The target is the bacterial hydrogenase maturation factor HypA.

Target sequence: MHEMAIAQSIIEIVEREARKHNSSGVRKVKVQIGEFSGVVKEALEFSFEIAKSGTVAENAELEIEIVEFKARCKVCGFEINGVDDFNLFCSRCGDPMEIVSGREMRVEYIEIE

Starting antibody Fv, with VH and VL each numbered sequentially: VH: QVQLQQSGADLVRPGASVKLSCTASGFDITGYNIHWVKQRPEQGLEWIGRIYPGFGVAKYAPKFQDKATLTADTSSNTAYLQLSSLTSEDTAVYYCGRLYRIASWGQGTTLTVSS VL: DIVMTQSQKLMSTSVGDRVSITCKASQIIELGLAWYQQKPGQSPKPLIYLTSRRHTGVPDRFTGSGSGTDFTLTINNVQSDDLADYFCLQAISPTSTFGAGTKLELK

The two are predicted to dock like this:
Amino acid sequence: MHEMAIAQSIIEIVEREARKHNSSGVRKVKVQIGEFSGVVKEALEFSFEIAKSGTVAENAELEIEIVEFKARCKVCGFEINGVDDFNLFCSRCGDPMEIVSGREMRVEYIEIE
Amino acid sequence: QVQLQQSGADLVRPGASVKLSCTASGFDITGYNIHWVKQRPEQGLEWIGRIYPGFGVAKYAPKFQDKATLTADTSSNTAYLQLSSLTSEDTAVYYCGRLYRIASWGQGTTLTVSS
Amino acid sequence: DIVMTQSQKLMSTSVGDRVSITCKASQIIELGLAWYQQKPGQSPKPLIYLTSRRHTGVPDRFTGSGSGTDFTLTINNVQSDDLADYFCLQAISPTSTFGAGTKLELK
Repeated sequence: MHEMAIAQSIIEIVEREARKHNSSGVRKVKVQIGEFSGVVKEALEFSFEIAKSGTVAENAELEIEIVEFKARCKVCGFEINGVDDFNLFCSRCGDPMEIVSGREMRVEYIEIE
Repeated sequence: QVQLQQSGADLVRPGASVKLSCTASGFDITGYNIHWVKQRPEQGLEWIGRIYPGFGVAKYAPKFQDKATLTADTSSNTAYLQLSSLTSEDTAVYYCGRLYRIASWGQGTTLTVSS
Repeated sequence: DIVMTQSQKLMSTSVGDRVSITCKASQIIELGLAWYQQKPGQSPKPLIYLTSRRHTGVPDRFTGSGSGTDFTLTINNVQSDDLADYFCLQAISPTSTFGAGTKLELK
């Protein structure tokens, strides 16, 4: 259900972009999904197949790029990559971490006919 | 292949101190937090603290601030939990572990404090 | 410290059932919640991290959900091998905290 709402939002973005280019068909939709977004890739793929029916994206391929979680301490520069030790406080100095990537949910580009 | 091997069961008297060990294989402990967890008989899990051996920095739950000391020897790839001023309340199984995606837990060390 | 509350201490079920185990945080912890399974005499076994991601080897009948302060572990088509204690854990703050646990047993 959560992924269905996201898939519908993607379709709305795709339709707007296709209209800007006067295109009646979309071949590919490239999406970035963060590792720390809560979005399940396979569920989004399933939801997109349902949501795209009867739209300009009916025949589109959905390509999902998973963006790795990354955070950096603003004070000492210590970085973490991935979610092995998910903690929003720095292991070196204890200060809050700044999330650099991993929360993405966006259409990167589309390819039109 | 990631494993944590803990020291064997120990029986100690009240008032003593004990040092429990946790040796890693399949990864270098300097790159990860090593967590310690206490479980009293037929009770739940209590988080004691964590250490990041690469920096030698430890954090503790408030309950354990004056009870536990976390250290590590990076050359032997081993983390340690030292417990001081032992009482019967310290009788428990103690686990070491990594959390989240590459979670791995040791087999546990049973500590018995008996007067 | 962030208090993690598992209001269900004991749940009775039958093989084939769907069960939901809840965990509530005393403050917002975003996606920083994990679930562990523990059988008598064994170390805790990881099930779920980051609220919804299954660990390697965990059957897909285990699903995690929730956000903010309210989290759920759902077990579909319960098997006898699933009878165990289940603990939630937050690790988003400087210190981590476990829930008190929920025991799942057969009716």

All structures and outcomes described here come from computation, and none has been measured.

The first step is VH Y32L + VH Y100F + VL G32R + VL A91K, and its predicted consequence is greatly weakened binding. In the starting design, VH Y100 packs against target F86, while the other three positions only graze the target's D84–N87 stretch. The variant has no reliable pose. Two long cationic side chains may crowd the space around F86, but the four swaps cannot be separated.

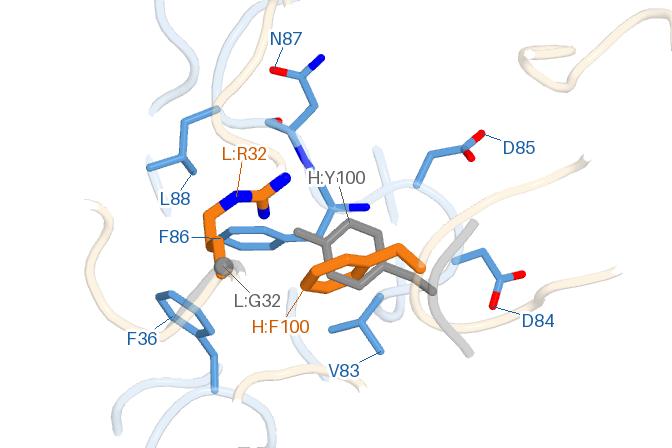
VL G32R and VH Y100F are overlaid on the earlier pose near target F86, with old side chains gray, new ones orange and target residues blue. Here and below, any dashes link polar atoms that lie close in one sampled model; the text counts only contacts that most of the models share.

As long as VH L99I + VH R101M + VL L50F + VL P94I is included, the binder is expected to underperform the incumbent, still the starting design. In CDR-H3, VH R101 forms salt bridges with target E35 and D84, whereas methionine only packs along G82–D84. VL F50 reaches target E35 and F69 but leaves V83. VL I94 keeps the contact with target F89, and VH I99 makes no stable contact. The lost charge pairing is a plausible cost.

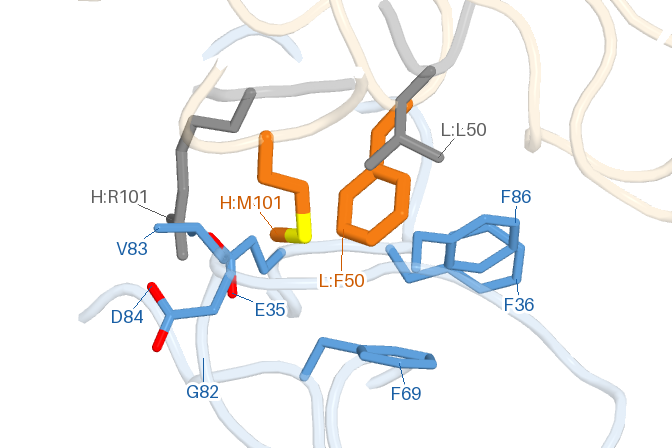
VH R101M and VL L50F are shown with target E35, F36, F69, V83, D84 and F86.

Where VH Y32K + VH R50N + VH I102L + VL P94N is introduced, predicted affinity climbs, and this variant becomes the incumbent. In CDR-L3, VL N94 retains proline's packing on target F89 and adds a hydrogen bond to the G94 backbone. VH L102 still packs on target D84, VH K32 skims D85, and VH N50 gives up faint contacts with N87 and F89. VH F55, V57 and K59 also gain contacts along target C90–R92. Better engagement of this loop may explain the gain.

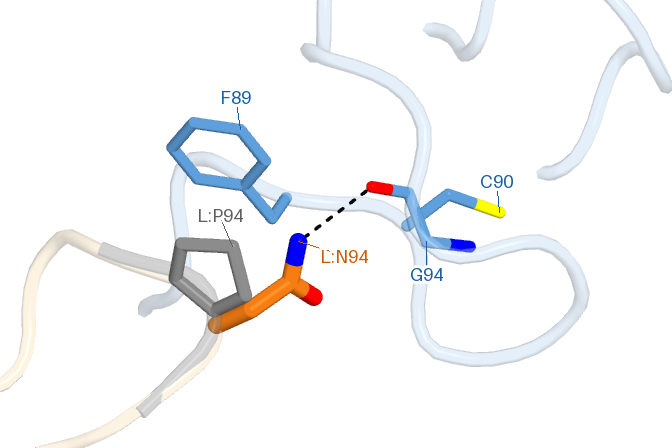
VL P94N is shown beside target F89, C90 and G94.

Variant VH K32N + VH F55Y + VH L102K + VL A91Q has far lower predicted affinity than the incumbent. No dependable pose emerges. The swaps add a hydroxyl to the VH F55 ring, which lay against target F78, S91 and R92, and put a charge where VH L102 packed on D84. They also alter light contacts with target D85–N87. Which change does the damage is unresolved.

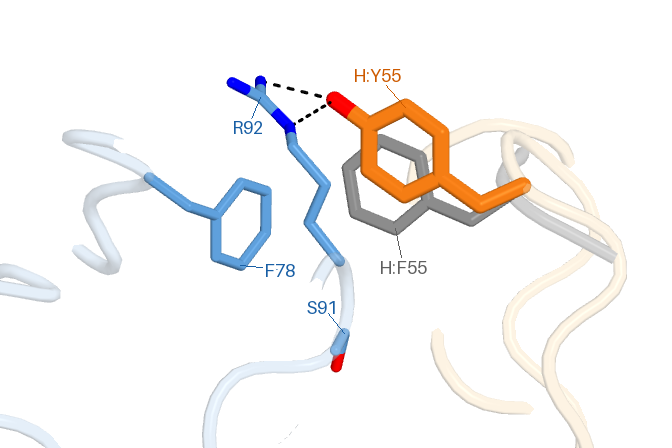
VH F55Y is shown with target F78, S91 and R92.

Assuming the binder acquires VH F55S + VH Y100L + VL N94V, the modelled complex is much less stable. In CDR-H2, VH S55 hydrogen-bonds to the backbone of target S91 and still touches R92, but loses the aromatic contact with F78. VL V94 keeps target F89 but has no polar side chain to bond with G94. VH L100 retains target F86 and adds D85, so the losses at the other two positions seem the likelier causes.

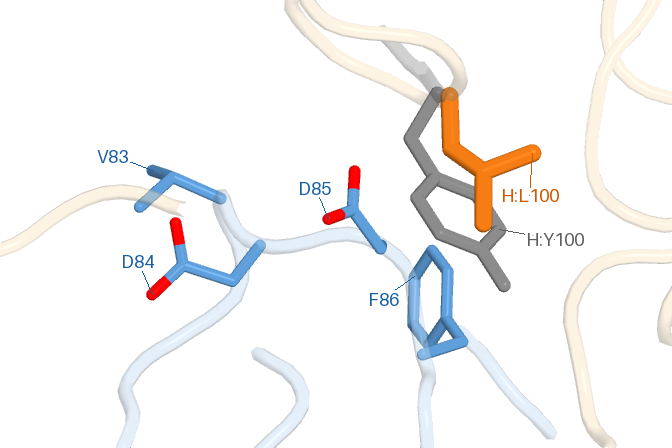
VH Y100L is shown against target V83–F86.

Were the binder to take on VL N94Q, predicted binding would be essentially unchanged. Glutamine, one methylene longer, no longer packs on target G94 but preserves both the hydrogen bond to its backbone and the packing on F89. Either amide appears to suit this site, and the incumbent keeps asparagine.

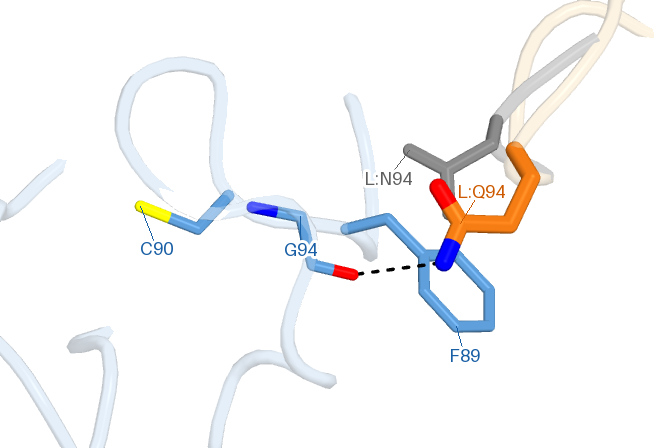
VL N94Q is shown with target F89, C90 and G94.

For VH K32W + VH N33S + VH V57D + VH Y100D, the computed consequence is sharply weakened binding. The variant cannot be placed with confidence. In the incumbent, VH N33 hydrogen-bonds to target D85 and S91, VH K32 brushes D85, VH V57 packs on R92, and VH Y100 packs on F86. Serine may be too short for those bonds, and aspartate at VH 100 would bring negative charge to a hydrophobic contact beside two target carboxylates.

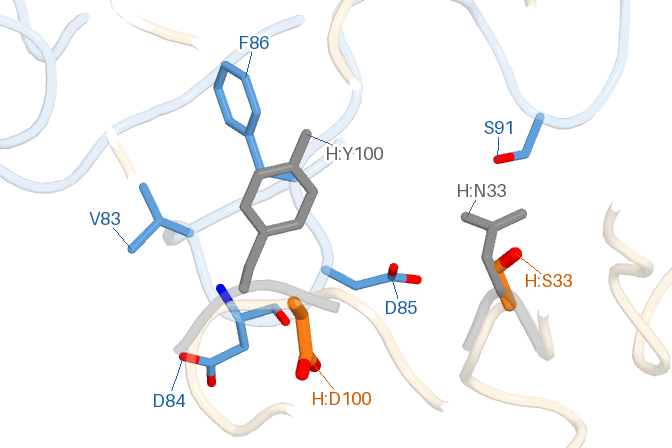
VH Y100D and VH N33S are overlaid on the earlier pose near target D84, D85, F86 and S91.

With VH Y52E + VH R101K + VL R53N included, the binder is predicted to fall far behind the incumbent. VH E52 abandons tyrosine's packing on target F78 and S91. VH K101 pairs with target E35 instead of D84, while VL N53 keeps a bond to the E35 backbone but loses its packing there. VH F55 also leaves target F78, and VH N33 loses two hydrogen bonds. A new salt bridge from VH R98 to target D84 apparently cannot offset these losses.

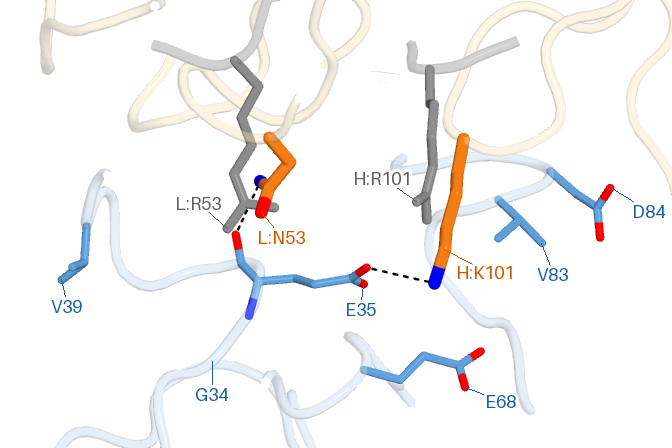
VH R101K and VL R53N are shown with target E35, V39, V83 and D84.

Where VH N50R + VH V57F + VH Y100M + VL N94Q is applied, modelled affinity rises, and all four swaps are carried forward. VH V57 packed only on target R92, whereas phenylalanine lies along S91–G94. VH M100 keeps target F86, and the restored VH R50 grazes N87 and F89. VH R101 and L102 gain backbone-to-backbone bonds with target V83 and D84. VL Q94 holds target F89 without the G94 bond, and VH N33 and K59 each lose a bond. The broader loop coverage and backbone pairing may outweigh these losses.

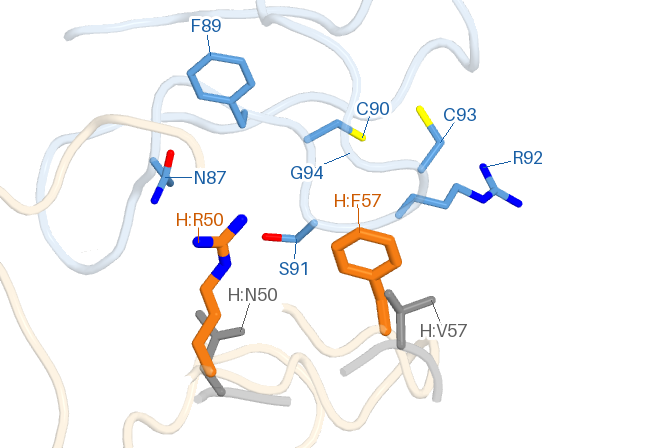
VH V57F and VH N50R are shown along target N87 and F89–G94.

Variant VH L99N shows far lower computed affinity than the new incumbent. Leucine only brushes target D84 and D85, while asparagine packs on and hydrogen-bonds to both. However, the backbone bonds from VH N33 to target D85 and from VH R101 to V83 disappear, as does the packing of VH Y52 on F78. This single swap suggests that leucine supports the CDR-H3 shape on which neighbouring contacts depend.

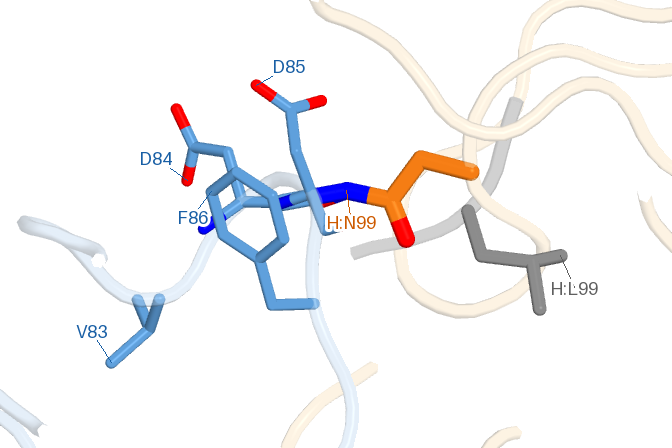
VH L99N is shown beside target V83–F86.

Assuming the binder gains VH G31P + VH Y52M + VH R101Q, the complex is expected to be far less stable. No trustworthy pose is found. Glutamine cannot reproduce the salt bridge from VH R101 to target D84, and methionine removes the VH Y52 ring from F78 and S91. Proline also restricts the CDR-H1 backbone near target D85. Any of these could contribute.

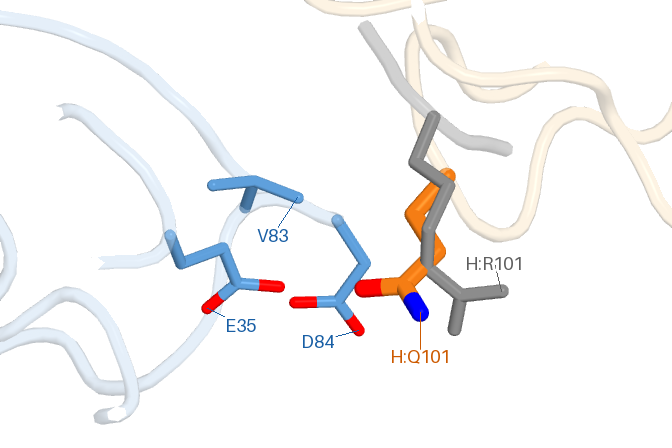
VH R101Q is shown with target E35, V83 and D84.

Were the binder to adopt VL I92F, the result would be a predicted loss of binding. Isoleucine packs on target F36, F86 and L88, and its backbone bonds to that of L88. Phenylalanine retains only the L88 packing, and VH L102 loses its backbone bond to target D84. Although VL Q94 regains its bond to target G94, the ring seems to fit this hydrophobic patch less well in the present context.

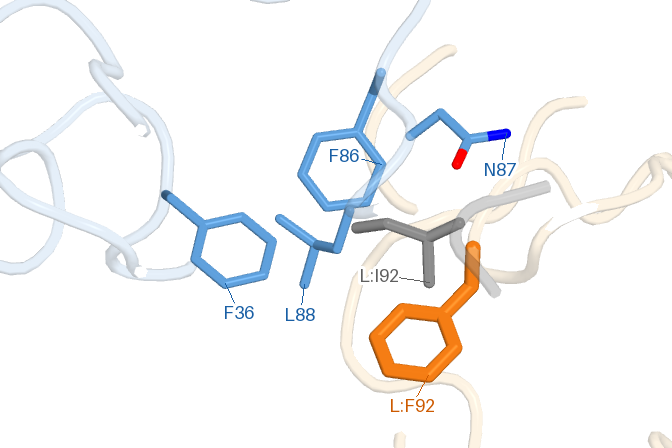
VL I92F is shown with target F36, F86, N87 and L88.

The expected consequence of VH N33I + VH R50F + VH Y52F + VL S93V is severely weakened binding. The model settles on no convincing pose. Each swap removes a polar group: at VH N33, which bonds to target D85 and S91; at VH Y52, against F78 and S91; and at VH R50 and VL S93, beside N87. This polar part of the target may be poorly served by so hydrophobic a surface.

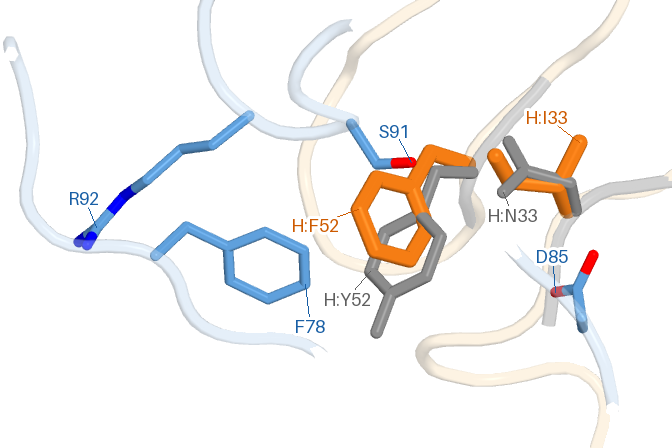
VH Y52F and VH N33I are overlaid on the earlier pose with target F78, D85, S91 and R92.

As long as VH F57W + VL Y49N + VL A91P + VL I92Y is present, the binder is predicted to trail the incumbent widely. Its pose is again uncertain. The swaps enlarge side chains facing target S91–G94 and the F36, F86 and L88 patch, and change a framework residue near V83. Proline at VL 91 may distort CDR-L3 beside target F86 and N87, though this is not tested alone.

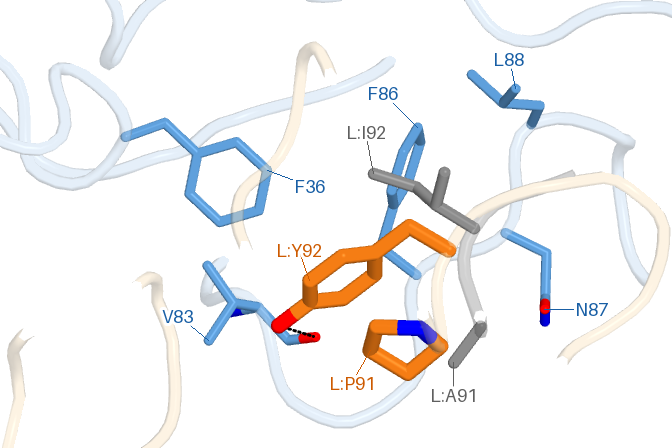
VL I92Y and VL A91P are shown with target F36, V83 and F86–L88.

Where VH F57N + VH M100F + VL G32L + VL I92Y is made, predicted affinity slips. VH N57 trades broad packing along target S91–G94 for hydrogen bonds to the S91 and R92 backbone. VH F100 keeps target F86. VL Y92 touches only target L88, although VL L32 now reaches F36, F86 and L88, where glycine made no stable contact. Hydrogen bonds from VH N33, VH L102 and VL S93 are lost, which may cancel the added packing.

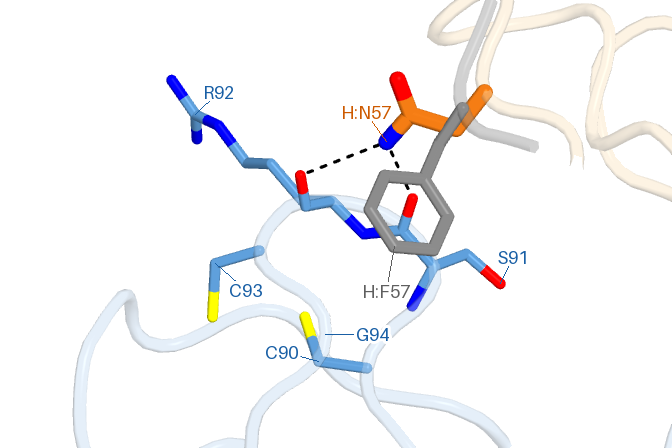
VH F57N is shown along target C90–G94.

Variant VL G32P + VL R53Q + VL I92F has higher modelled affinity and replaces the incumbent. VL F92 again packs only on target L88, but VL P32 in CDR-L1 now covers F36 and F86. VL Q53 keeps a bond to the target V39 backbone and drops the one to E35, while VH N33 and VL Q94 regain bonds to D85 and G94. Since VL I92F alone is unfavourable, its partners appear to compensate, perhaps through proline covering the vacated surface.

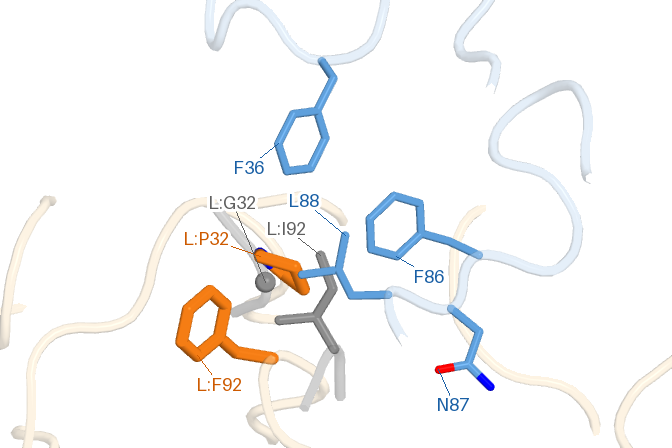
VL I92F and VL G32P are shown with target F36, F86, N87 and L88.

Assuming the binder acquires VH N33D + VH F57S + VH L102Q, the computed complex is about as stable as before. VH D33 loses the hydrogen bonds to target D85 and S91, and VH S57 exchanges its loop packing for a bond to the S91 backbone. In return, VH Q102 adds a backbone bond to target D84, and VH R98 and R101 gain salt bridges with D85 and E35. Gains and losses may balance, and the incumbent stays.

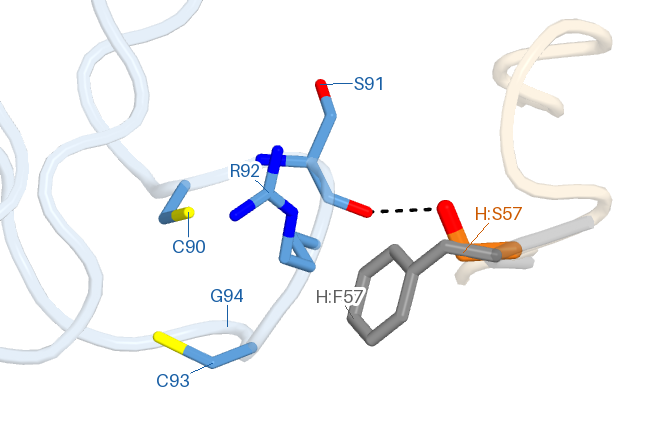
VH F57S is shown beside target C90–G94.

Were the binder to take on VH N33H, predicted binding would improve. Histidine preserves asparagine's hydrogen bonds to target D85 and S91, and its ring adds packing on F86 and N87. VH R50 now bonds to target N87 and VH R98 pairs with D85, although VL P32 leaves F86 and VL L50 leaves F36. Imidazole seems to suit a site that is both polar and aromatic, and the swap is retained.

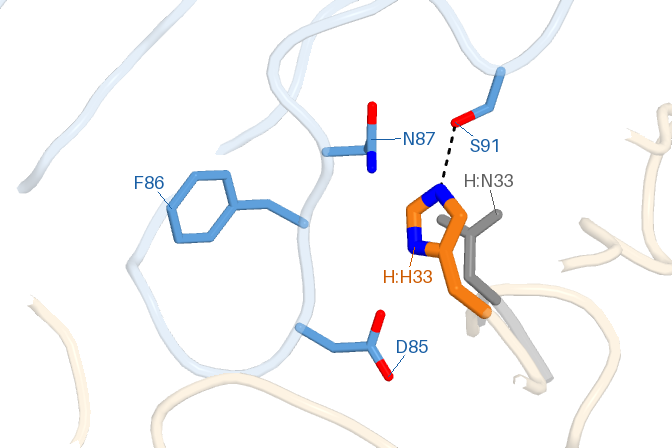
VH N33H is shown with target D85, F86, N87 and S91.

This last variant is the best overall, with a confidently modelled interface and far stronger predicted binding than the start. Relative to the start, it carries VH Y32K + VH N33H + VH V57F + VH Y100M + VH I102L + VL G32P + VL R53Q + VL I92F + VL P94Q.

Final sequence: VH: QVQLQQSGADLVRPGASVKLSCTASGFDITGKHIHWVKQRPEQGLEWIGRIYPGFGFAKYAPKFQDKATLTADTSSNTAYLQLSSLTSEDTAVYYCGRLMRLASWGQGTTLTVSS VL: DIVMTQSQKLMSTSVGDRVSITCKASQIIELPLAWYQQKPGQSPKPLIYLTSQRHTGVPDRFTGSGSGTDFTLTINNVQSDDLADYFCLQAFSQTSTFGAGTKLELK

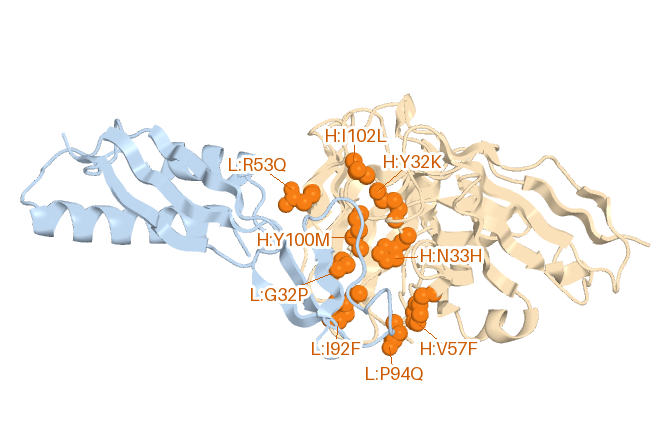
The final complex is shown with the target pale blue, the binder pale orange and side chains that differ from the start as orange spheres.

The predictions favour a binder that follows the target's V83–G94 loop with matching chemistry. The acidic pair D84 and D85 takes arginines at VH 101 and 98, backbone bonds from VH 101 and 102, and a hydrogen-bonding ring at VH 33. Target F78 and S91–G94 favour aromatics at VH 52, 55 and 57, although serine at VH 57 is tolerated in one combination. The target's F36, F86 and L88 patch suits nonpolar side chains at VH 100 and VL 31, 32, 50 and 92, best chosen together. An amide at VL 94 can both pack on target F89 and bond to G94, while VL E30 pairs with R103.

The predictions argue most directly against asparagine at VH 99, despite its extra contacts, and against VL I92F on its own. Replacing VH Y52, F55 or R101, or VL A91, also accompanies weaker predicted binding in every case, though always alongside other swaps.